Side-chain changes in a nanobody modelled against the antirestriction protein KlcA

Target, KlcA from Xenorhabdus: MLSGIEPITKKEIRYDRMLAFLPRHFGHYFMNAETYLYNWMDRYAEDYNGDSYSYYELSNQSILICPDSGYSLWSENGSSFKDLSPEQVGITATLFLLNHFIFKTYEQEPKMSEQFSQKYEGLMDYGAGLGQEIWTPIRALID

Starting nanobody (VHH), the binder: QVQLQESGGGLVQPGGSLRLSCAASGTTYGPIVMGWYRQAPGKERELVASIFRLGQTKYAESVEGRFTISRDNVKNTLYLQMNSLKPEDTAMYYCRDGIRGSWGQGTQVTVSS

Computed backbone of the complex, before any changes:
């Protein structure tokens, strides 16, 4: 952390408030968001067979959804990485989730699309701040 | 503030090809969605094609099959490959950041015998 630059922090959503997380951040798309996340993990996370998830709100108004376990990931751009941490998997999956809803809402719900875009860039800022060893695989998977 | 600079326009005969470029600067990760728009004399500006950072694209019906949008996320550069050009493609072509709404200054494409 550089002097004079505030780090982006994450706050885990308490167990008793977890049901409100997706509706708060995805509005009427909250079930689609849940379905997309599970389908994404099923397709791109090796040996995924369900998991528990932790939910975070970031100090820059973005979000992060992490599985409890780490996984090896691949993406359609041809990148793959073994044994990524739960946070690395979570950042990657959440970026793909947000991108999907930016695209889905772009033409008919531009205010929502802008809100998802702000979250997308905020999560990019968070991930980039974790250092190159952590960030480089994530960056490659989303290129 | 995102700055966008188009290049690659020019005069070309019908049936010819051109490739437009748009360099984006002033952003850490590049625009999430970028698009090409065009404005012919006496007409309103219209969408030609758009592309999202993770590869989703859309095209106007009038250019589908002839134009290809692409982007290089490392260089933060947007491209439009225009093939089988027709006189009705004559227009000023603009690059746009689709979320922030920034526009480039445009590059002229003229398709004429």
């Amino acid at each position: 952390m550089l002097s004079g630059i505030e780090p982006i922090t994450k706050k885990e959503i308490r167990y008793d408030r977890m049901l409100a997380f997706l509706p708060r951040h995805f509005g009427h798309y909250f079930m689609n968001a849940e379905t997309y996340l599970y389908n994404w993990m099923d397709r791109y996370a090796e040996d995924y067979n369900g998991d528990s998830y932790s939910y975070y709100e970031l100090s820059n108004q973005s979000i992060l959804i992490c599985p409890d376990s780490g996984y090896s990931l691949w993406s359609e751009n041809g990148s793959s990485f073994k044994d990524l941490s739960p946070e690395q998997v979570g950042i990657t999956a959440t970026l793909f989730l947000l991108n999907h809803f930016i695209f889905k809402t772009y033409e008919q719900e531009p205010k929502m699309s802008e809100q998802f875009s702000q979250k997308y860039e905020g999560l990019m800022d968070y991930g980039a701040g974790l250092g190159q060893e952590i960030w480089t695989p994530i960056r490659a998977l989303i290129d | 503030q995102v700055q966008l600079q188009e290049s690659g326009g020019g005069l070309v005969q019908p049936g010819g090809s051109l490739r437009l470029s748009c360099a984006a600067s002033g952003t850490t990760y590049g625009p999430i969605v970028m698009g090409w728009y065009r404005q012919a004399p006496g007409k309103e500006r219209e969408l030609v094609a758009s592309i999202f950072r993770l590869g989703q694209t859309k095209y106007a019906e009038s250019v589908e099959g002839r134009f290809t949008i692409s982007r290089d996320n490392v260089k933060n550069t947007l491209y439009l490959q225009m093939n089988s050009l027709k006189p009705e493609d004559t227009a000023m072509y603009y690059c746009r950041d689709g979320i922030r709404g920034s526009w480039g200054q445009g590059t002229q494409v003229t398709v004429s015998s």

The site was a largely helical surface of KlcA. It combined a hydrophobic stretch (L95, F96, I102, F103, Y106, Y120, M124 and I142) with polar N99 and H100, acidic E107, E121, D125 and D143, and basic R139. The starting binder reached it through CDR1 (Y29, I32, V33), CDR2 (F52, R53, L54, Q56, K58) and CDR3 (G98, I99, R100). Residues are numbered sequentially along each chain, not by an antibody scheme. All structures and binding effects here are model predictions, and experiments might show otherwise.

In round 1, the Q56W variant was predicted to interact far more weakly than the starting design. In CDR2, Q56 had hydrogen-bonded to target N99 and rested against F103. With tryptophan there, the binder could not be placed reliably. The bulky double ring may have been hard to fit while also giving up the amide's hydrogen bond.

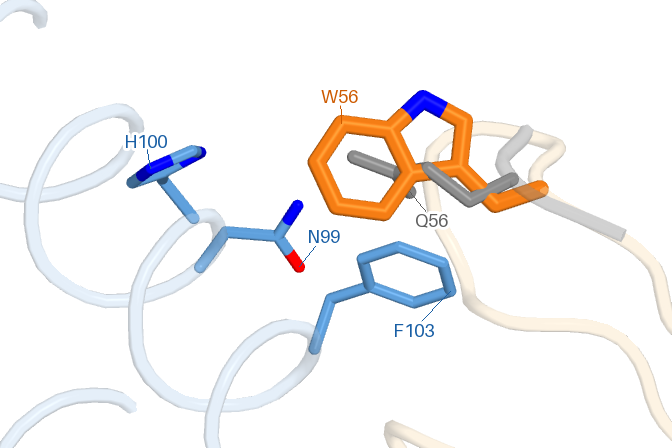
Q56W beside target N99, H100 and F103, with the old side chain in gray, the new one in orange and target residues in blue. In every panel, a dashed line is a polar contact in that particular model; the text counts only contacts that most of the models share.

In round 2, I32K gave what was likely a much poorer binder than the best design so far, still the starting sequence. I32 of CDR1 had nestled among target I102, S117, Y120 and E121, and the variant had no dependable binding arrangement. Although E121 offered an opposite charge, burying a lysine in this largely nonpolar spot probably cost more than pairing could repay.

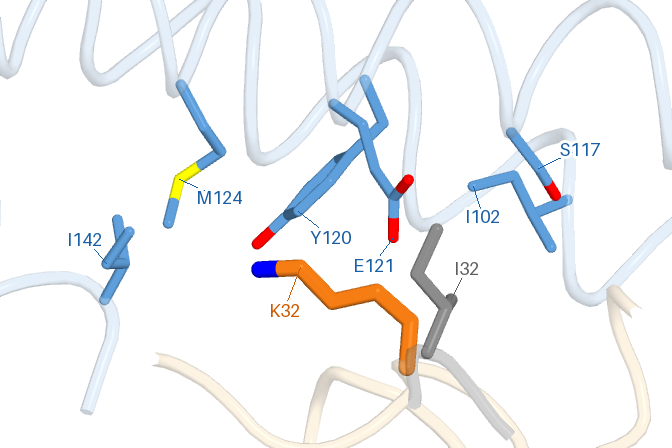
I32K laid onto the earlier design's pose, near target I102, S117, Y120 and E121.

In round 3, G30P was predicted to be unfavorable for binding. G30 in CDR1 had made no consistent contact with the target, yet the proline variant's position was uncertain. Contacts did not explain this, but proline restricts the backbone and may have disturbed the loop carrying Y29 and I32.

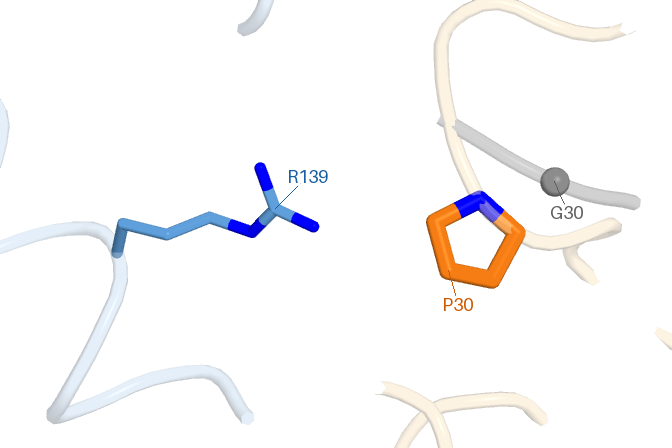
G30P with target R139.

In round 4, applying L54F lowered predicted binding. L54 in CDR2 had touched target F96, N99 and I142, and phenylalanine kept these neighbors while also reaching L95 and Y120. Wider contact thus brought no benefit, perhaps because the rigid ring fitted the hollow less comfortably than leucine.

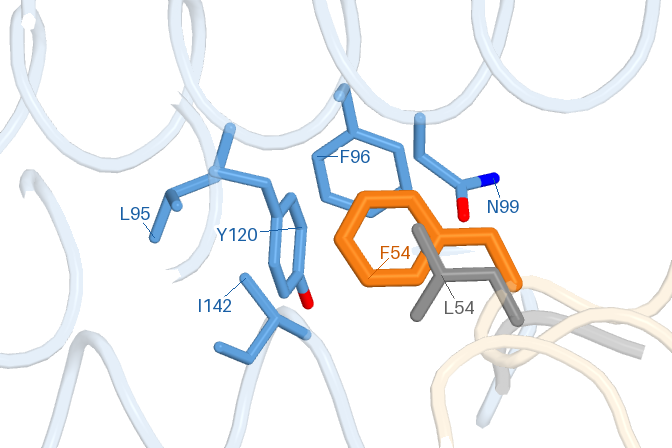
L54F among target L95, F96, N99, Y120 and I142.

In round 5, the variant combining Y29W and G30S lost much of its predicted strength against the best design so far. Y29 had lain against target M124 and D125 and hydrogen-bonded to D125, while G30 had no lasting partner. No trustworthy complex emerged. Either the larger ring or the loss of glycine's flexibility could have been responsible.

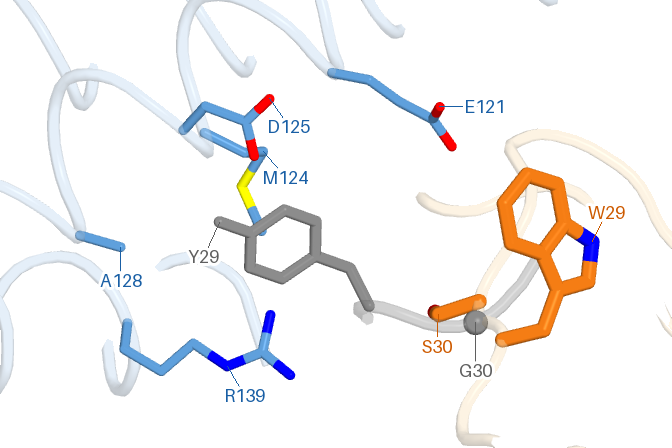
Y29W and G30S laid onto the earlier design's pose, near target M124, D125 and R139.

In round 6, V33Y made a binder expected to be much poorer. V33 in CDR1 had sat against target Y106, and with tyrosine the binder found no convincing placement. Binder F52, G98 and I99 also gathered around Y106, so there was probably little room for another ring.

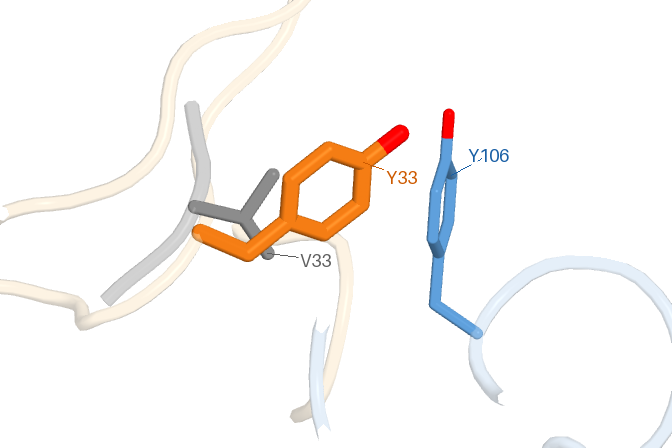
V33Y beside target Y106.

In round 7, R96K was neutral for predicted binding and was not kept. The binder's R96, in CDR3, had only grazed target Y106, and lysine made no regular contact. Elsewhere, binder R53 formed a salt bridge with target E121 and no longer lay near the like charge of R139, without net benefit. A charge-preserving change at so peripheral a position apparently mattered little.

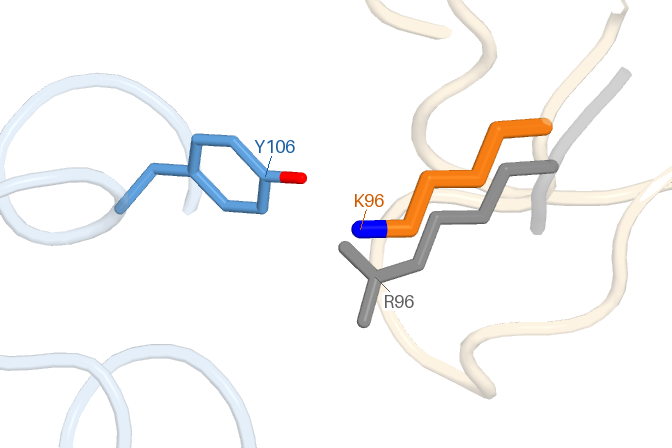
R96K near target Y106.

In round 8, with Y29F and I99L applied together, predicted binding went down. Phenylalanine removed the hydroxyl with which Y29 could bond to target D125. Leucine shifted the branch point of I99, a CDR3 residue that had touched target Y106 and S117. The variant's placement was unreliable, and the effects of the two changes could not be separated.

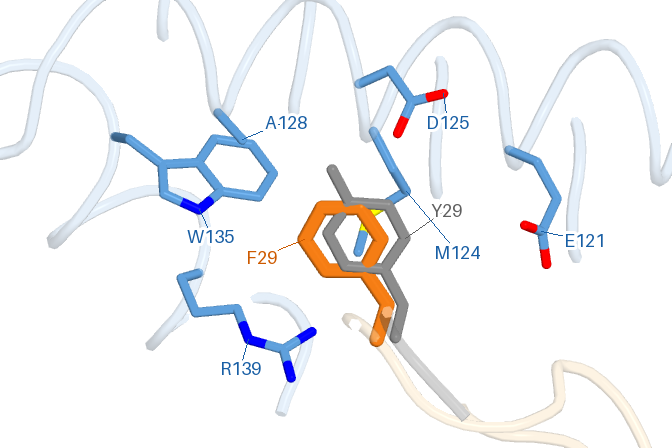
Y29F near target E121, M124, D125 and A128.

In round 9, the S50R variant gained predicted strength over the best design so far. S50 in CDR2 had made no steady connection with the target, whereas arginine lay along target Y106 and formed a salt bridge with E107. Its length and charged tip seemed well suited to an aromatic ring with an acid beside it. S50R was carried forward.

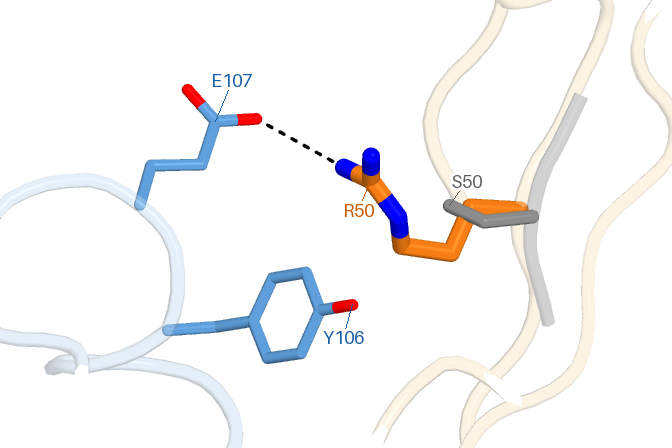
S50R with target Y106 and E107.

In round 10, Y29H yielded what was likely a much better binder than the S50R design. Like tyrosine, histidine touched target M124 and D125 and hydrogen-bonded to D125. Framework residue V74 gained contact with target D143, while binder I99 left Y106 and R100 lost its salt bridge to E121. These shifts did not account for the size of the gain, although a smaller polar ring may have let the binder settle more comfortably. Y29H was retained alongside S50R.

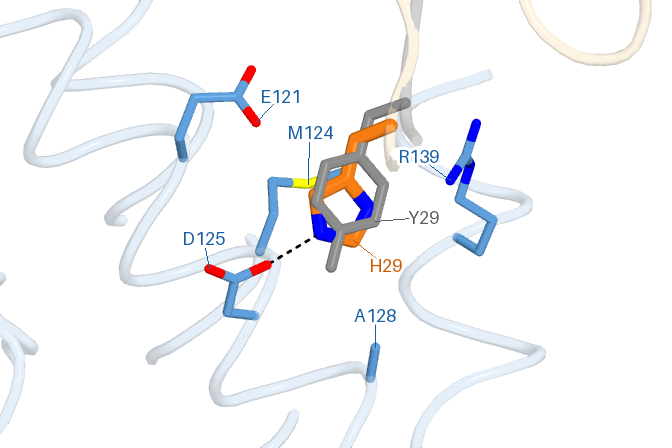
Y29H near target E121, M124, D125 and A128.

In round 11, R53H was predicted to be neutral for binding. In the best design so far, R53 of CDR2 touched and hydrogen-bonded to target Y120 but lay close to the positive R139. Histidine preserved the Y120 interactions without that repulsion. Binder L54 gained a backbone hydrogen bond to N99 and contact with Y120, and I99 returned to Y106. However, binder I32 left S117, and framework N73 and V74 left D143. Gains and losses may have cancelled, and the change was not adopted in this round.

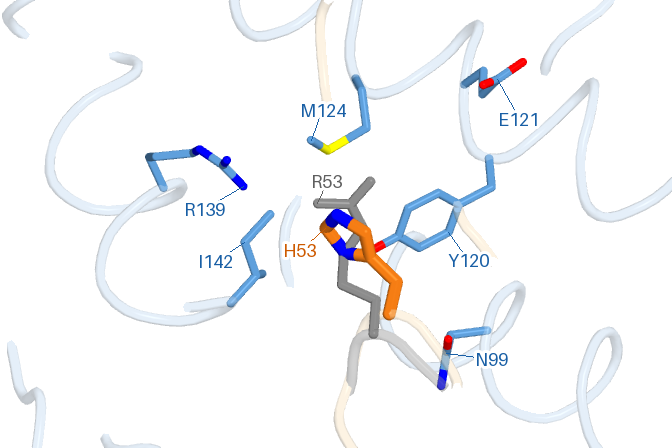
R53H with target N99, Y120, E121 and R139.

In round 12, applying L54D made predicted binding fall sharply. Leucine had sat against target F96, N99 and I142, and the aspartate variant could not be positioned with confidence. A short, charged side chain would be poorly hydrated among these mostly nonpolar neighbors.

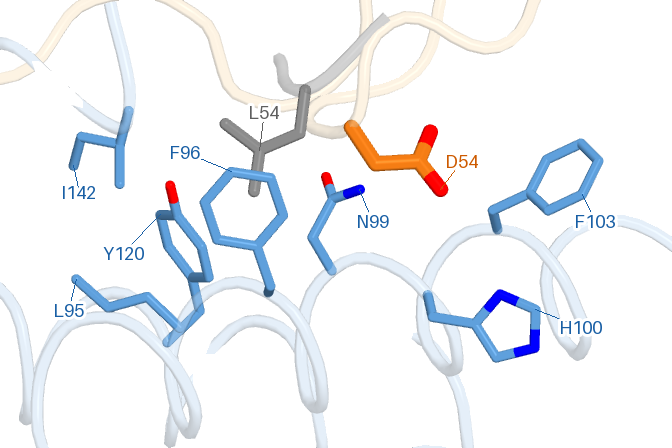
L54D laid onto the earlier design's pose, near target L95, F96, N99 and I142.

In round 13, the variant carrying R53H and Q56Y was predicted to interact more strongly than the best design so far. H53 again held target Y120 without the repulsion from R139, and it made a backbone hydrogen bond to N99. Y56 gave up glutamine's bond to N99, stayed against F103, and both touched and hydrogen-bonded to H100. Binder L54 added contacts with L95 and Y120 and a backbone bond to N99.

Because R53H alone had been neutral, the gain pointed to Q56Y, by itself or in cooperation with H53. Tyrosine's single ring and terminal hydroxyl may have matched F103 and H100 in a way that tryptophan, tried on the starting design, could not. Both changes joined S50R and Y29H.

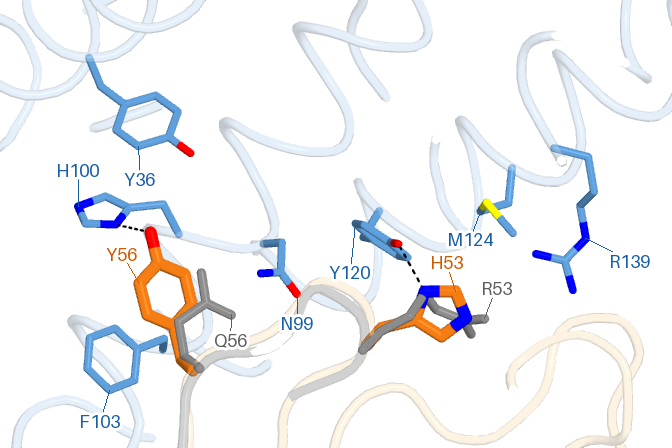
R53H and Q56Y with target N99, H100, F103, Y120 and R139.

In round 14, L54E produced a binder that was likely far poorer than the best design so far. Leucine by then touched target L95, F96, N99, Y120 and I142, with its backbone bonded to N99. Glutamate left no credible bound arrangement. As it fared like the shorter aspartate, buried charge seemed a likelier problem than reach.

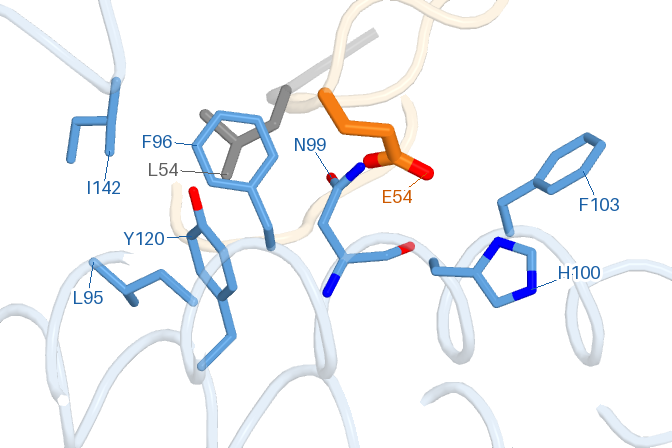
L54E laid onto the earlier design's pose, near target L95, F96, N99, Y120 and I142.

In round 15, R50K was strongly unfavorable for predicted binding. Lysine kept arginine's contact with target Y106 and its salt bridge to E107, and binder I99 regained Y106. However, binder K58 lost both its contact and its salt bridge with E107. Arginine's broad guanidinium group may have allowed E107 to be shared where lysine did not, though the contacts only partly explained so large a drop.

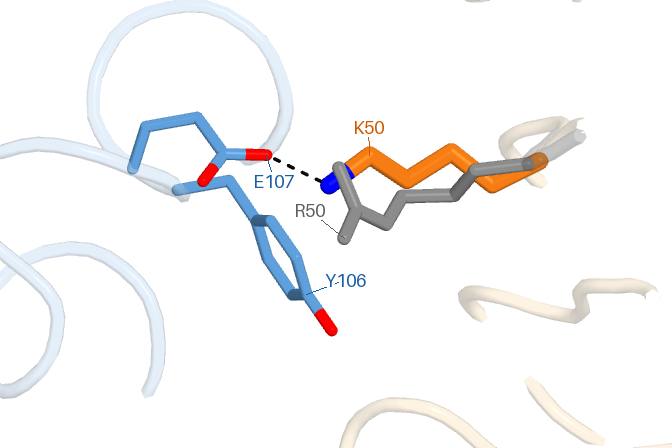
R50K with target Y106 and E107.

In round 16, with R50I applied, predicted binding declined. Isoleucine still touched target Y106 but could not replace the salt bridge to E107, and binder I32 lost contact with S117. The decline was smaller than with lysine, which had displaced K58's bridge, so charge at position 50 alone did not seem to decide the outcome.

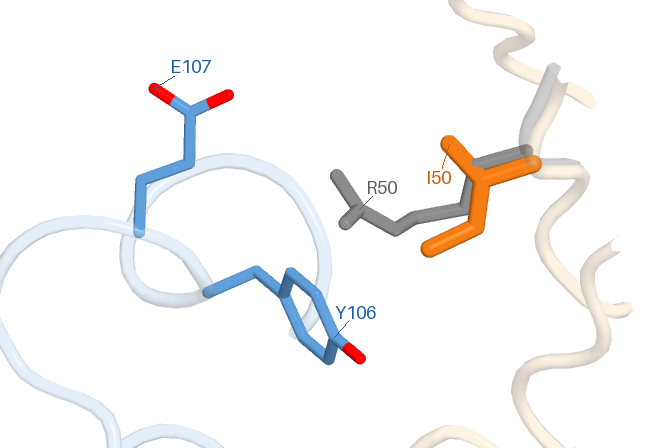
R50I with target Y106 and E107.

In round 17, the variant with L54N and Y56K was computed to be far weaker than the best design so far. Asparagine put a polar amide where leucine had filled the hollow around target L95, F96 and I142. Lysine removed the ring that had met H100 and F103. No dependable complex was obtained, and either change could have been the cause.

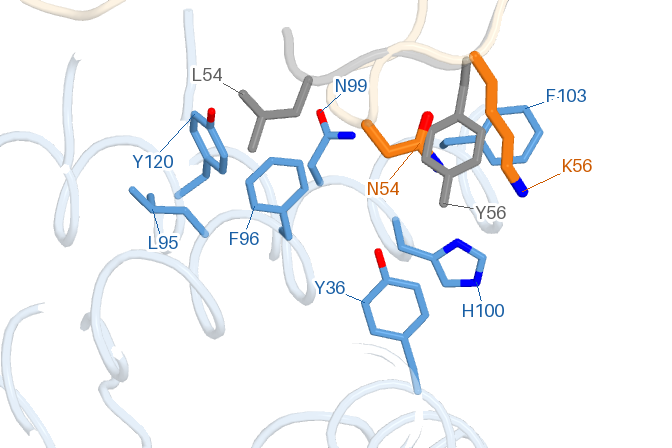
L54N and Y56K laid onto the earlier design's pose, near target L95, F96, N99, H100 and F103.

In round 18, Y56L gave what was likely a much poorer binder. Leucine remained against target F103 but lost tyrosine's contact and hydrogen bond with H100. The backbone bonds from binder H53 and L54 to N99 also disappeared, as did L54's contact with L95. Tyrosine therefore appeared to steady the neighboring part of CDR2 in a way that a purely hydrophobic side chain did not.

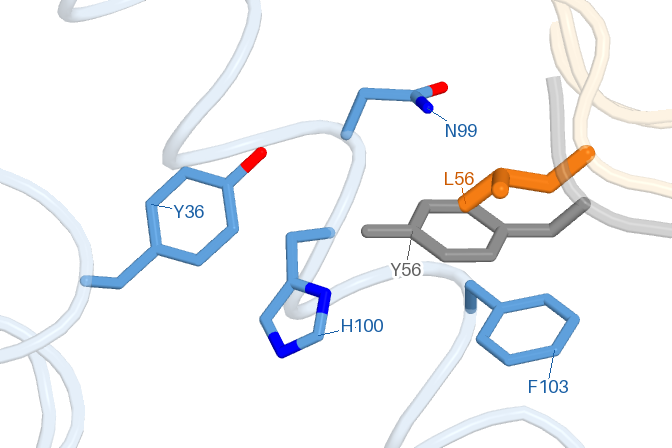
Y56L near target Y36, N99, H100 and F103.

The best design overall was that of round 13, which carried Y29H, S50R, R53H and Q56Y. It was predicted to bind far better than the starting nanobody, with a confidently modelled interface. In it, R100 again formed a salt bridge with target E121, and framework N73 hydrogen-bonded to target R139 and I142 through backbone atoms.

Final nanobody: QVQLQESGGGLVQPGGSLRLSCAASGTTHGPIVMGWYRQAPGKERELVARIFHLGYTKYAESVEGRFTISRDNVKNTLYLQMNSLKPEDTAMYYCRDGIRGSWGQGTQVTVSS

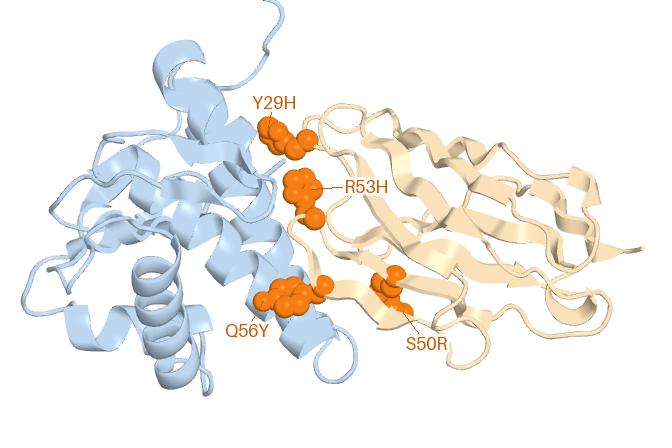
The whole final complex, with the target in pale blue, the binder in pale orange and side chains differing from the start as orange spheres.

Taken together, the predictions favored a binder with modestly sized hydrophobic side chains at the center of the interface. These were I32 against target I102 and Y120, V33 against Y106, and L54 in the hollow formed by L95, F96, N99, Y120 and I142. Binder F52 also covered I102, F103 and Y106, but was never varied.

Around this core, the predictions favored polar side chains of particular shapes. Histidine suited position 29, bonding to target D125, and tyrosine suited position 56, spanning F103 and H100. Arginine suited position 50, lying along Y106 and sharing E107 with binder K58. Position 53 accepted either arginine or histidine against Y120.

The predictions argued against charge at binder positions 32 and 54, aromatic rings at 33 and 54, proline at 30, and tryptophan or leucine at 56. They also argued against replacing R50, even with lysine, which kept its charge and its contacts.